# A nanobody against Biomphalaria glutaredoxin-2

The binder covers a patch of Biomphalaria mitochondrial glutaredoxin-2 where helices lie beside strands, mixing hydrophobic side chains with polar and charged ones.

Target sequence: MDNCIDIFPDELRAMGDYDKEASAPPVSKEHEFVDNLVKNNRVVVFSKSQCPHCDDSKTLLSNMGVNYKAVELDQLQEGSQVQNFLGQITNARTVPRIFIDGQCVGGNSDLKTLNSTGVLKELLKDMN

Starting nanobody: EVQLVESGGGLVQAGGSLRLSCVASGITLSRLISAWYRQPPGNERDWVATIFGSKLYYADSVKGRFTVSRDNAKNTLYLQMNSLEPEDTATYYCWDFKYNIWGQGTLVTVSS

This is the structural model for those sequences.
């Protein structure tokens, strides 16, 4: 099972709080890119265009009526750098890499687990 | 051995309270997603509550009465149940996302 390492995006940001900002390293472009995406979209699917598991995840979310943001890494100029950053923060470089409410839930198999237990429906029931 | 063990069930009168515990052993309980379910006698297992990071989700039938929480230092998931009703009678199960495993359940009986 391709589980994330229990990282919260706010915790990544909090490493640079006021008392630590003067001594903290600047965040990378990839960090900012991912952080902005997961802050502004309840569901983000980091994907590649030729990926059956990515298609499975997108179909599952679409069938639920979920408005997700897909990011096709193979169609981004900086896609491999983004994928490397995702590997660092989620402990997996594979696609899909799925975020819900700013937290990585893993890949396709993890999304299916959340769906089969009914948890996914309850997390997303107020999305239209 | 990897397992979840629920405890704290029992017989309680309507209007009463119970706190259920779910202790993970052999693993660290997920900090991302854990949940409580219940199976009323002769019925299917129903979702009760989920803790997702810092966010808490509840079935409509238990909102305002039940509270889910997690103590990472004790590797334990809790369900505080207040204002219990006979319809809350069920075997309560915890579930953890990290290993996709269920506990063996603890019986709660609410008498009128």
């Amino acid at each position: 099972m391709d589980n994330c390492i229990d990282i919260f995006p706010d915790e990544l940001r909090a490493m640079g709080d006021y008392d630590k900002e003067a001594s903290a390293p600047p965040v990378s472009k990839e960090h900012e890119f991912v952080d902005n995406l997961v802050k502004n979209n309840r569901v983000v699917v980091f994907s590649k265009s030729q990926c059956p598991h990515c298609d499975d995840s997108k179909t599952l979310l679409s069938n639920m009526g979920v408005n997700y943001k897909a990011v096709e890494l193979d169609q981004l100029q900086e896609g491999s750098q983004v994928q490397n950053f995702l590997g660092q923060i989620t402990n997996a470089r594979t696609v899909p890499r799925i975020f819900i409410d700013g937290q990585c839930v893993g890949g396709n198999s993890d999304l299916k687990t959340l769906n089969s237990t009914g948890v996914l429906k309850e997390l997303l029931k107020d999305m239209n | 051995e990897v397992q979840l063990v629920e405890s704290g069930g029992g017989l309680v009168q309507a209007g009463g309270s119970l706190r259920l515990s779910c202790v993970a052993s052999g693993i660290t309980l997920s900090r991302l997603i854990s949940a409580w379910y219940r199976q009323p006698p002769g019925n299917e297992r129903d979702w009760v509550a989920t803790i997702f990071g810092s966010k808490l989700y509840y079935a409509d039938s238990v909102k305002g009465r039940f509270t889910v929480s997690r103590d990472n230092a004790k590797n334990t998931l809790y369900l505080q149940m207040n204002s219990l009703e006979p319809e809350d009678t069920a075997t309560y199960y915890c579930w953890d996302f990290k290993y996709n495993i269920w506990g063996q359940g603890t019986l709660v009986t609410v008498s009128s």

Residues are numbered sequentially along each chain, not by an antibody scheme. All structures and binding outcomes here are predictions, not measurements.

The nanobody's CDR2 loop lies over target strand residues Ile100, Gln103 and Val105, the loop residue Asp101 and the helical Leu123. CDR1 reaches target Asp6, Gln103, Val105 and Leu114, while CDR3 covers the helical stretch from Asp110 to Val119. Each mutant is built on, and compared with, the best design so far, called the working design. Swapped residues always belong to the binder.

## Phe52 to Gln and Tyr57 to Asp

Both swaps fall in CDR2. Phe52 rests on target Ile100, Gln103, Val105 and Leu123, while Tyr57 hydrogen-bonds to target Asp101 and leans on Leu123. The modelled interaction gets much weaker, and no reliable pose emerges. Stripping both rings from a hydrophobic patch and placing an acid near target Asp101 could each be costly.

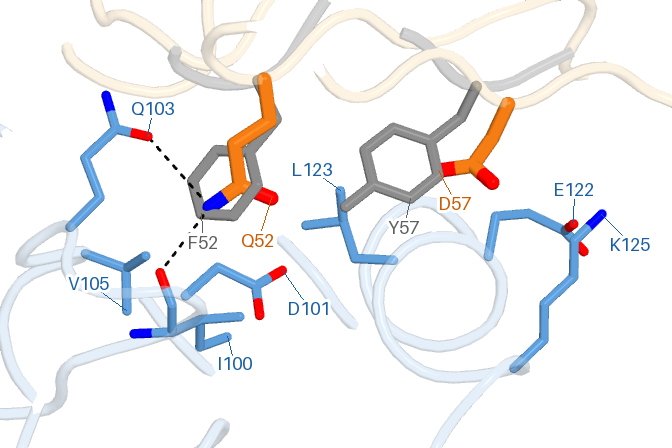
Phe52 to Gln and Tyr57 to Asp near target Ile100, Asp101 and Leu123, with old side chains gray, new ones orange and target residues blue. In every panel, a dashed line is a polar contact in that particular model; a bond that most other predictions lack is treated as absent in the text.

## Phe52 to Ile and Asn100 to Met

Phe52 changes together with Asn100, a CDR3 residue lying against target Thr113. The result is a far weaker modelled interaction, with no dependable placement of the binder. Isoleucine is hydrophobic but branches next to the backbone, which may suit this site poorly. The methionine could equally be responsible.

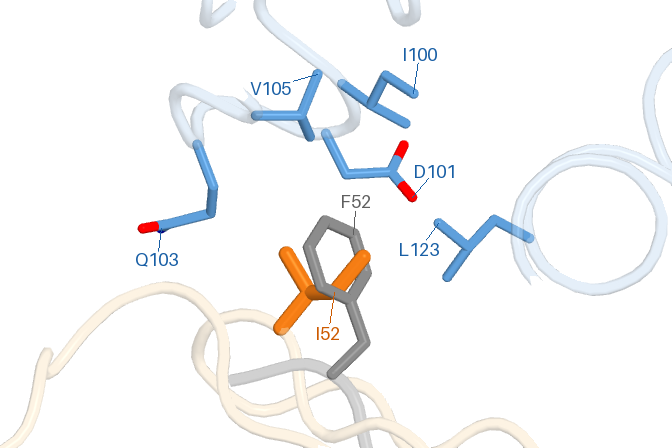
Phe52 to Ile beside target Ile100, Gln103, Val105 and Leu123.

## Leu32 to Phe

In CDR1, Leu32 touches target Gln103 and Val105. With phenylalanine there, the modelled interaction is essentially unchanged, so the working design stays. The ring meets target Ile5 instead. Binder Tyr58 gains a backbone hydrogen bond with target Lys125, and binder Asn100 leaves Thr113. The gains and losses appear to cancel.

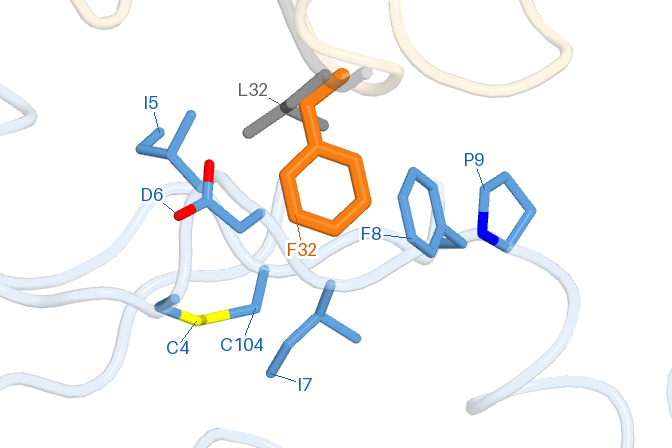
Leu32 to Phe near target Cys4, Ile5 and Asp6.

## Tyr57 to Trp

Tyr57 offers its hydroxyl to target Asp101 and its ring to Leu123. The swap weakens the modelled interaction. Tryptophan still reaches Leu123 but makes no hydrogen bond to Asp101. Its larger ring system may fit awkwardly here, so the lost bond need not be the cause.

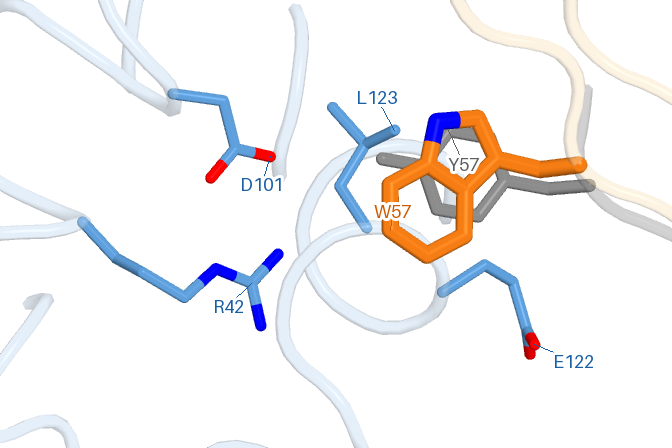
Tyr57 to Trp among target Arg42, Asp101, Glu122 and Leu123.

## Thr50 to Ser

Thr50, in CDR2, only grazes target Val119 and Leu123. The modelled interaction gets weaker. Serine still brushes Val119 but no longer reaches Leu123, suggesting that threonine's methyl group fills useful space between hydrophobic surfaces.

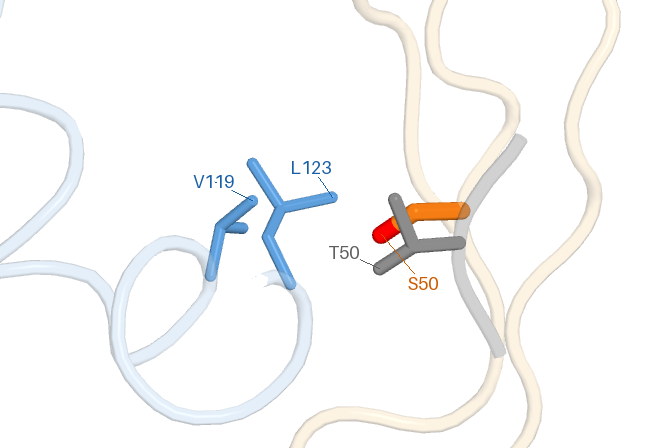
Thr50 to Ser facing target Val119 and Leu123.

## Leu32 to Tyr and Trp95 to Leu

Leu32 sits against target Gln103 and Val105, and Trp95 of CDR3 covers target Thr117 and Val119. This pair lowers the modelled strength, and the binder shifts. Tyr32 hydrogen-bonds to target Asp110, while Leu95 finds no lasting partner. Binder Phe97 moves from Asp110 toward Thr117 and Val119, and binder Asn100 loses Thr113. The new hydrogen bond apparently cannot make up for the disturbed packing.

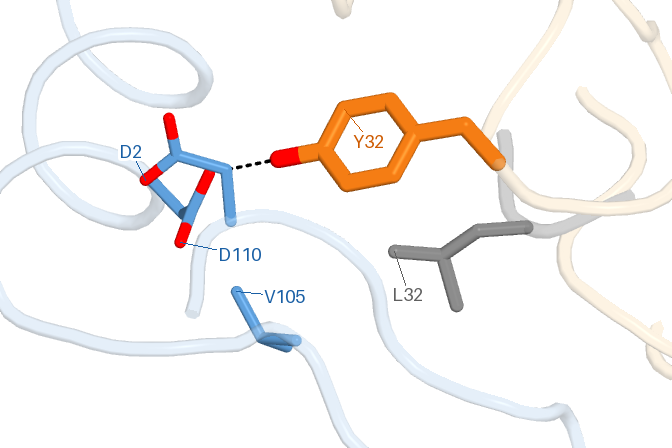
Leu32 to Tyr near target Asp2, Val105 and Asp110, with the old binder overlaid on the new pose.

## Ile33 to Val and Phe52 to Trp

Ile33 in CDR1 contacts target Leu114, and Phe52 occupies the patch around target Ile100 and Leu123. The modelled interaction drops sharply, leaving no trustworthy pose. Valine may leave a gap, or tryptophan may crowd its site; this mutant cannot separate the two.

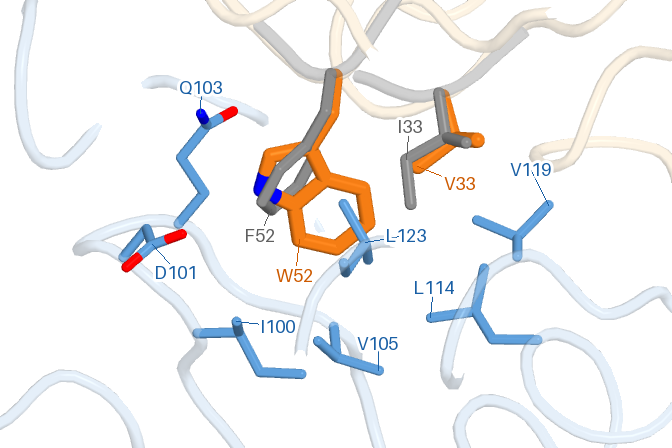
Ile33 to Val and Phe52 to Trp with target Ile100, Val105, Leu114 and Leu123.

## Ser30 to Arg and Lys98 to Ile

Both residues are peripheral: Ser30 in CDR1 skims target Asp6, and Lys98 in CDR3 skims target Met1. The modelled interaction becomes much weaker, and the binder cannot be placed with confidence. Such faint contacts do not explain the loss, though altered loop shapes might.

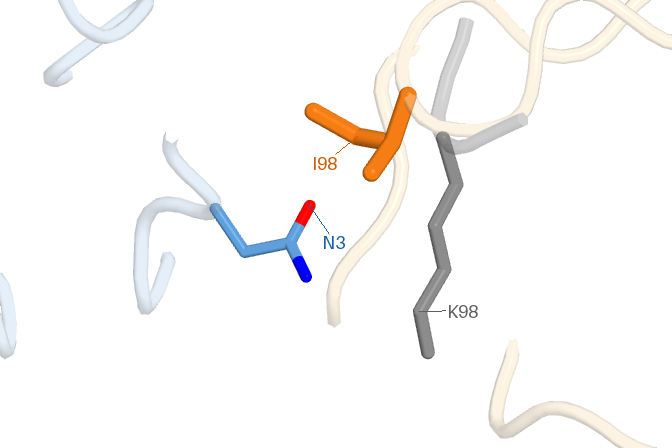
Lys98 to Ile near target Asn3.

## Phe97 to Tyr

Phe97 in CDR3 lies across target Asp110, Thr113 and Leu114. Adding a hydroxyl leaves the modelled interaction weaker. Tyr97 hydrogen-bonds to Asp110 and stays against Leu114, but Thr113 drops away, and binder Leu32 parts from target Val105. The bond may hold the ring in a poorer position for packing.

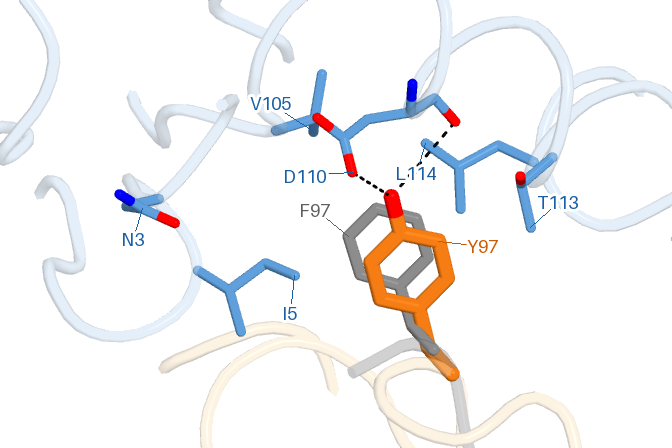
Phe97 to Tyr beside target Asp110, Thr113 and Leu114.

## Trp95 to Leu

Trp95, the ring over target Thr117 and Val119, now changes alone. The modelled interaction weakens. Leucine makes no persistent target contact, and binder Phe97 again leaves Asp110 for Thr117 and Val119. Binder Leu32 also loses target Gln103 and Val105. Leucine seems too small to replace the indole, which could also account for the earlier result with Tyr32.

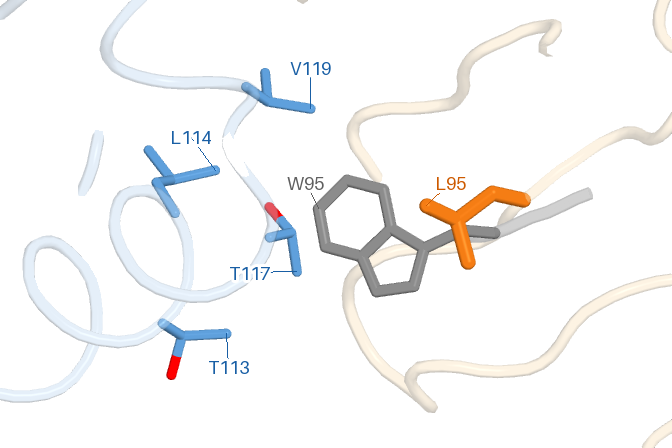
Trp95 to Leu facing target Thr113, Leu114, Thr117 and Val119.

## Ser34 to Asn and Phe52 to Leu

Ser34 in CDR1 has no regular target partner, whereas Phe52 touches target Ile100, Gln103, Val105 and Leu123. The modelled interaction gets stronger, and this mutant becomes the working design. Leu52 gives up Val105 but keeps the others, and binder Thr50 now settles against Leu123. A compact leucine may let the surfaces close together. Asn34 has no stable target contact, but it could contribute indirectly.

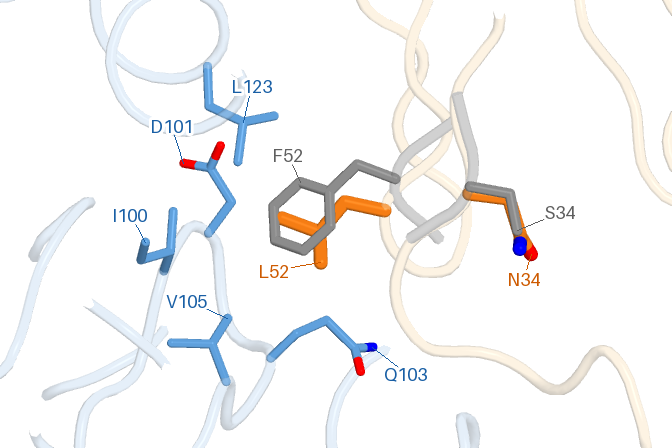
Ser34 to Asn and Phe52 to Leu near target Ile100, Gln103, Val105 and Leu123.

## Arg31 to Lys and Tyr58 to Lys

In the working design, Arg31 of CDR1 lightly touches target Phe8 and Pro9, and Tyr58 of CDR2 grazes target Lys125. The pair strengthens the modelled interaction, and both swaps are carried forward. Lys31 holds no steady contact, and Lys58 merely brushes Lys125, a like charge. The contacts offer no explanation for the gain.

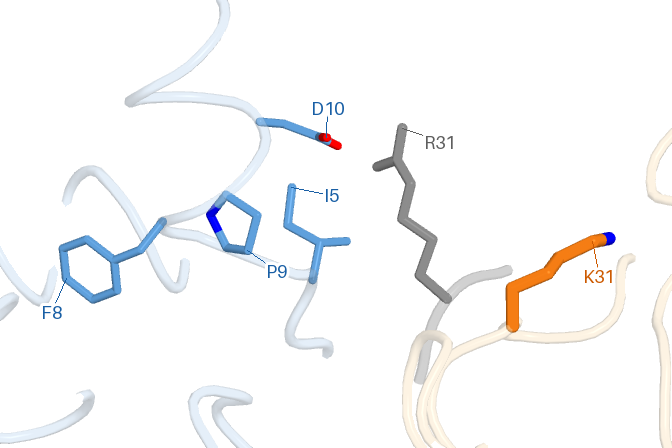
Arg31 to Lys near target Ile5, Phe8, Pro9 and Asp10.

## Ile33 to Lys and Ala35 to Gly

Ile33 now rests on target Val105 and Leu114, while nearby Ala35 just reaches target Val119. A far weaker modelled interaction follows, without a credible pose. Burying a charge among hydrophobic side chains is a plausible cause, although glycine may also loosen the binder's backbone.

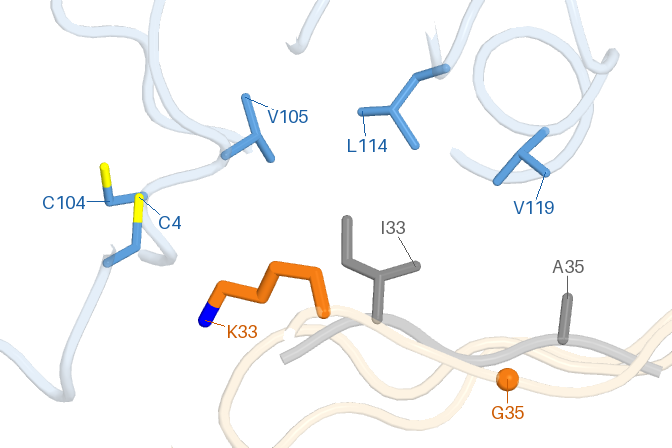
Ile33 to Lys and Ala35 to Gly opposite target Val105, Leu114 and Val119.

## Tyr57 to Phe

Tyr57 still bridges target Asp101 and Leu123. Removing its hydroxyl leaves the modelled interaction about the same, and the working design keeps tyrosine. Phe57 retains Leu123 without the hydrogen bond, and binder Phe97 picks up target Val105. Taken with the tryptophan mutant, this suggests that ring size matters more than the bond to Asp101.

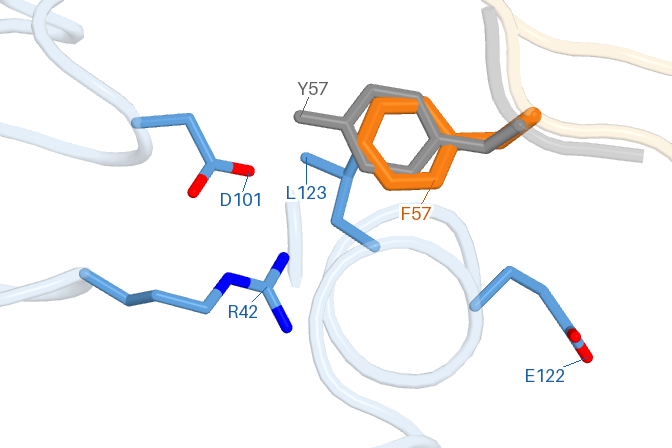
Tyr57 to Phe among target Arg42, Asp101, Glu122 and Leu123.

## Leu52 to Phe and Asn100 to Asp

Leu52 contacts target Ile100, Gln103 and Leu123, and Asn100 lies on target Thr113. The modelled interaction gets much weaker. Phe52 regains Val105 and adds a backbone hydrogen bond with Gln103, while Asp100 stays on Thr113. Binder Asp60 forms a salt bridge with target Lys125. Binder Lys55 loses both its salt bridge to target Asp101 and its unfavorable closeness to Arg42. The new acid may be unwelcome near a helix carrying Asp110, but neither swap is tested alone.

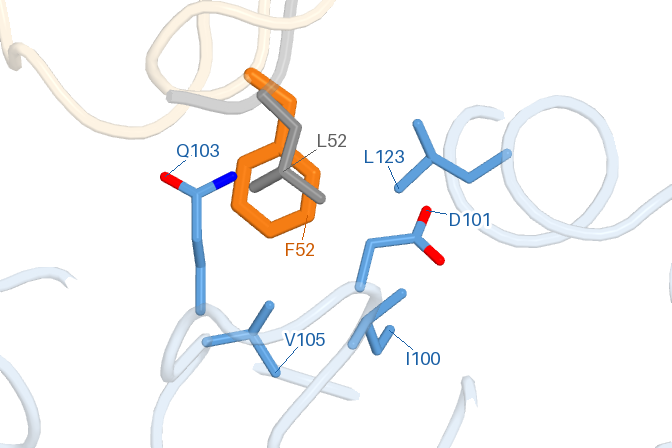
Leu52 to Phe beside target Ile100, Gln103, Val105 and Leu123.

## Gly53 to Ala

Gly53 in CDR2 makes only glancing contact with target Gln103. With alanine, the modelled interaction grows stronger, and the swap joins the working design. The new methyl group sits against Gln103, although binder Lys55 packs less closely with target Asp101. Alanine probably fills a small gap and may also stiffen the loop.

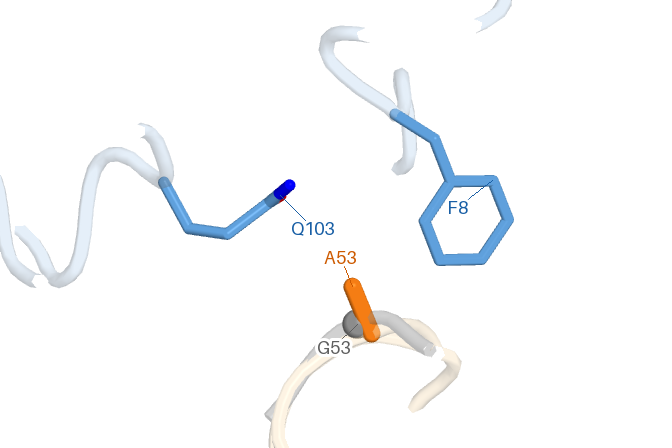
Gly53 to Ala near target Phe8 and Gln103.

## Leu32 to Gly and Thr50 to Pro

Leu32 leans on target Gln103, and Thr50 on target Leu123. The modelled interaction falls steeply, and the pose shifts. Gly32 hardly reaches Gln103, and Pro50 meets target Glu122 instead of Leu123. Binder Asp60 gains a salt bridge with target Lys125, but binder Ala53, Trp95 and Asn100 lose Gln103, Thr117 and Thr113, respectively. Both swaps change backbone flexibility and could displace the loops.

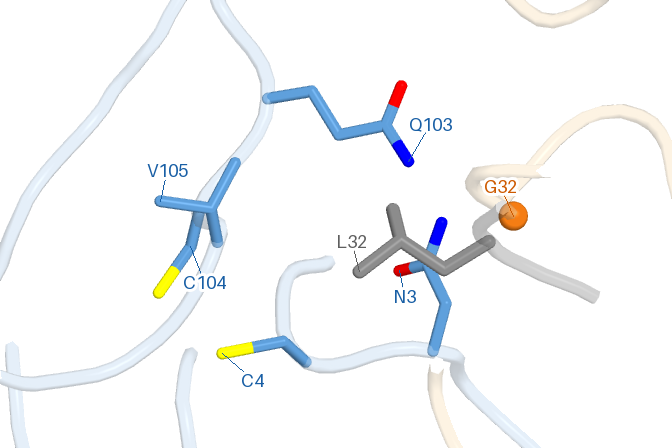
Leu32 to Gly near target Gln103, Cys104 and Val105.

## The final design

The best design carries Arg31 to Lys, Ser34 to Asn, Phe52 to Leu, Gly53 to Ala and Tyr58 to Lys. Its modelled interaction is far stronger than that of the starting nanobody, and its interface is confidently predicted.

Final nanobody: EVQLVESGGGLVQAGGSLRLSCVASGITLSKLINAWYRQPPGNERDWVATILASKLYKADSVKGRFTVSRDNAKNTLYLQMNSLEPEDTATYYCWDFKYNIWGQGTLVTVSS

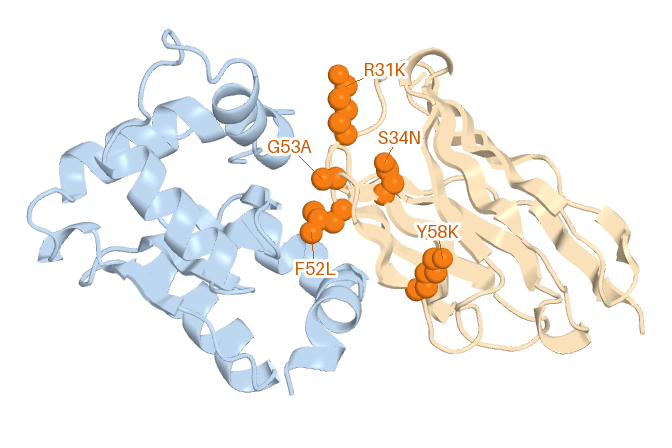
The final complex, with the target pale blue, the binder pale orange and side chains that differ from the start as orange spheres.

## What the target wants

The predictions favor close, mostly hydrophobic packing. On the target's helical side, they favor a large ring at binder position 95 over Thr117 and Val119, and phenylalanine rather than tyrosine at 97 over Asp110, Thr113 and Leu114. Binder Ile33 also covers target Leu114, and Asn100 rests on Thr113. In the binder's framework, Tyr37 hydrogen-bonds to the target backbone at Thr117 and Val119, and Trp47 lies against Glu122, though neither is varied.

Around target Ile100, Gln103 and Leu123, the predictions favor modest side chains on the binder: threonine at 50, leucine at 52 (with Asn34), alanine at 53, and tyrosine or phenylalanine at 57. Position 32 accepts leucine or phenylalanine, and binder Lys55 pairs with target Asp101.

The clearest swaps to avoid are Trp95 to Leu, Thr50 to Ser, Tyr57 to Trp and Phe97 to Tyr. Charges facing hydrophobic patches, and glycine or proline at packed positions, also look unfavorable, though only in paired swaps. In these models, a new hydrogen bond or salt bridge does not make up for disturbed packing.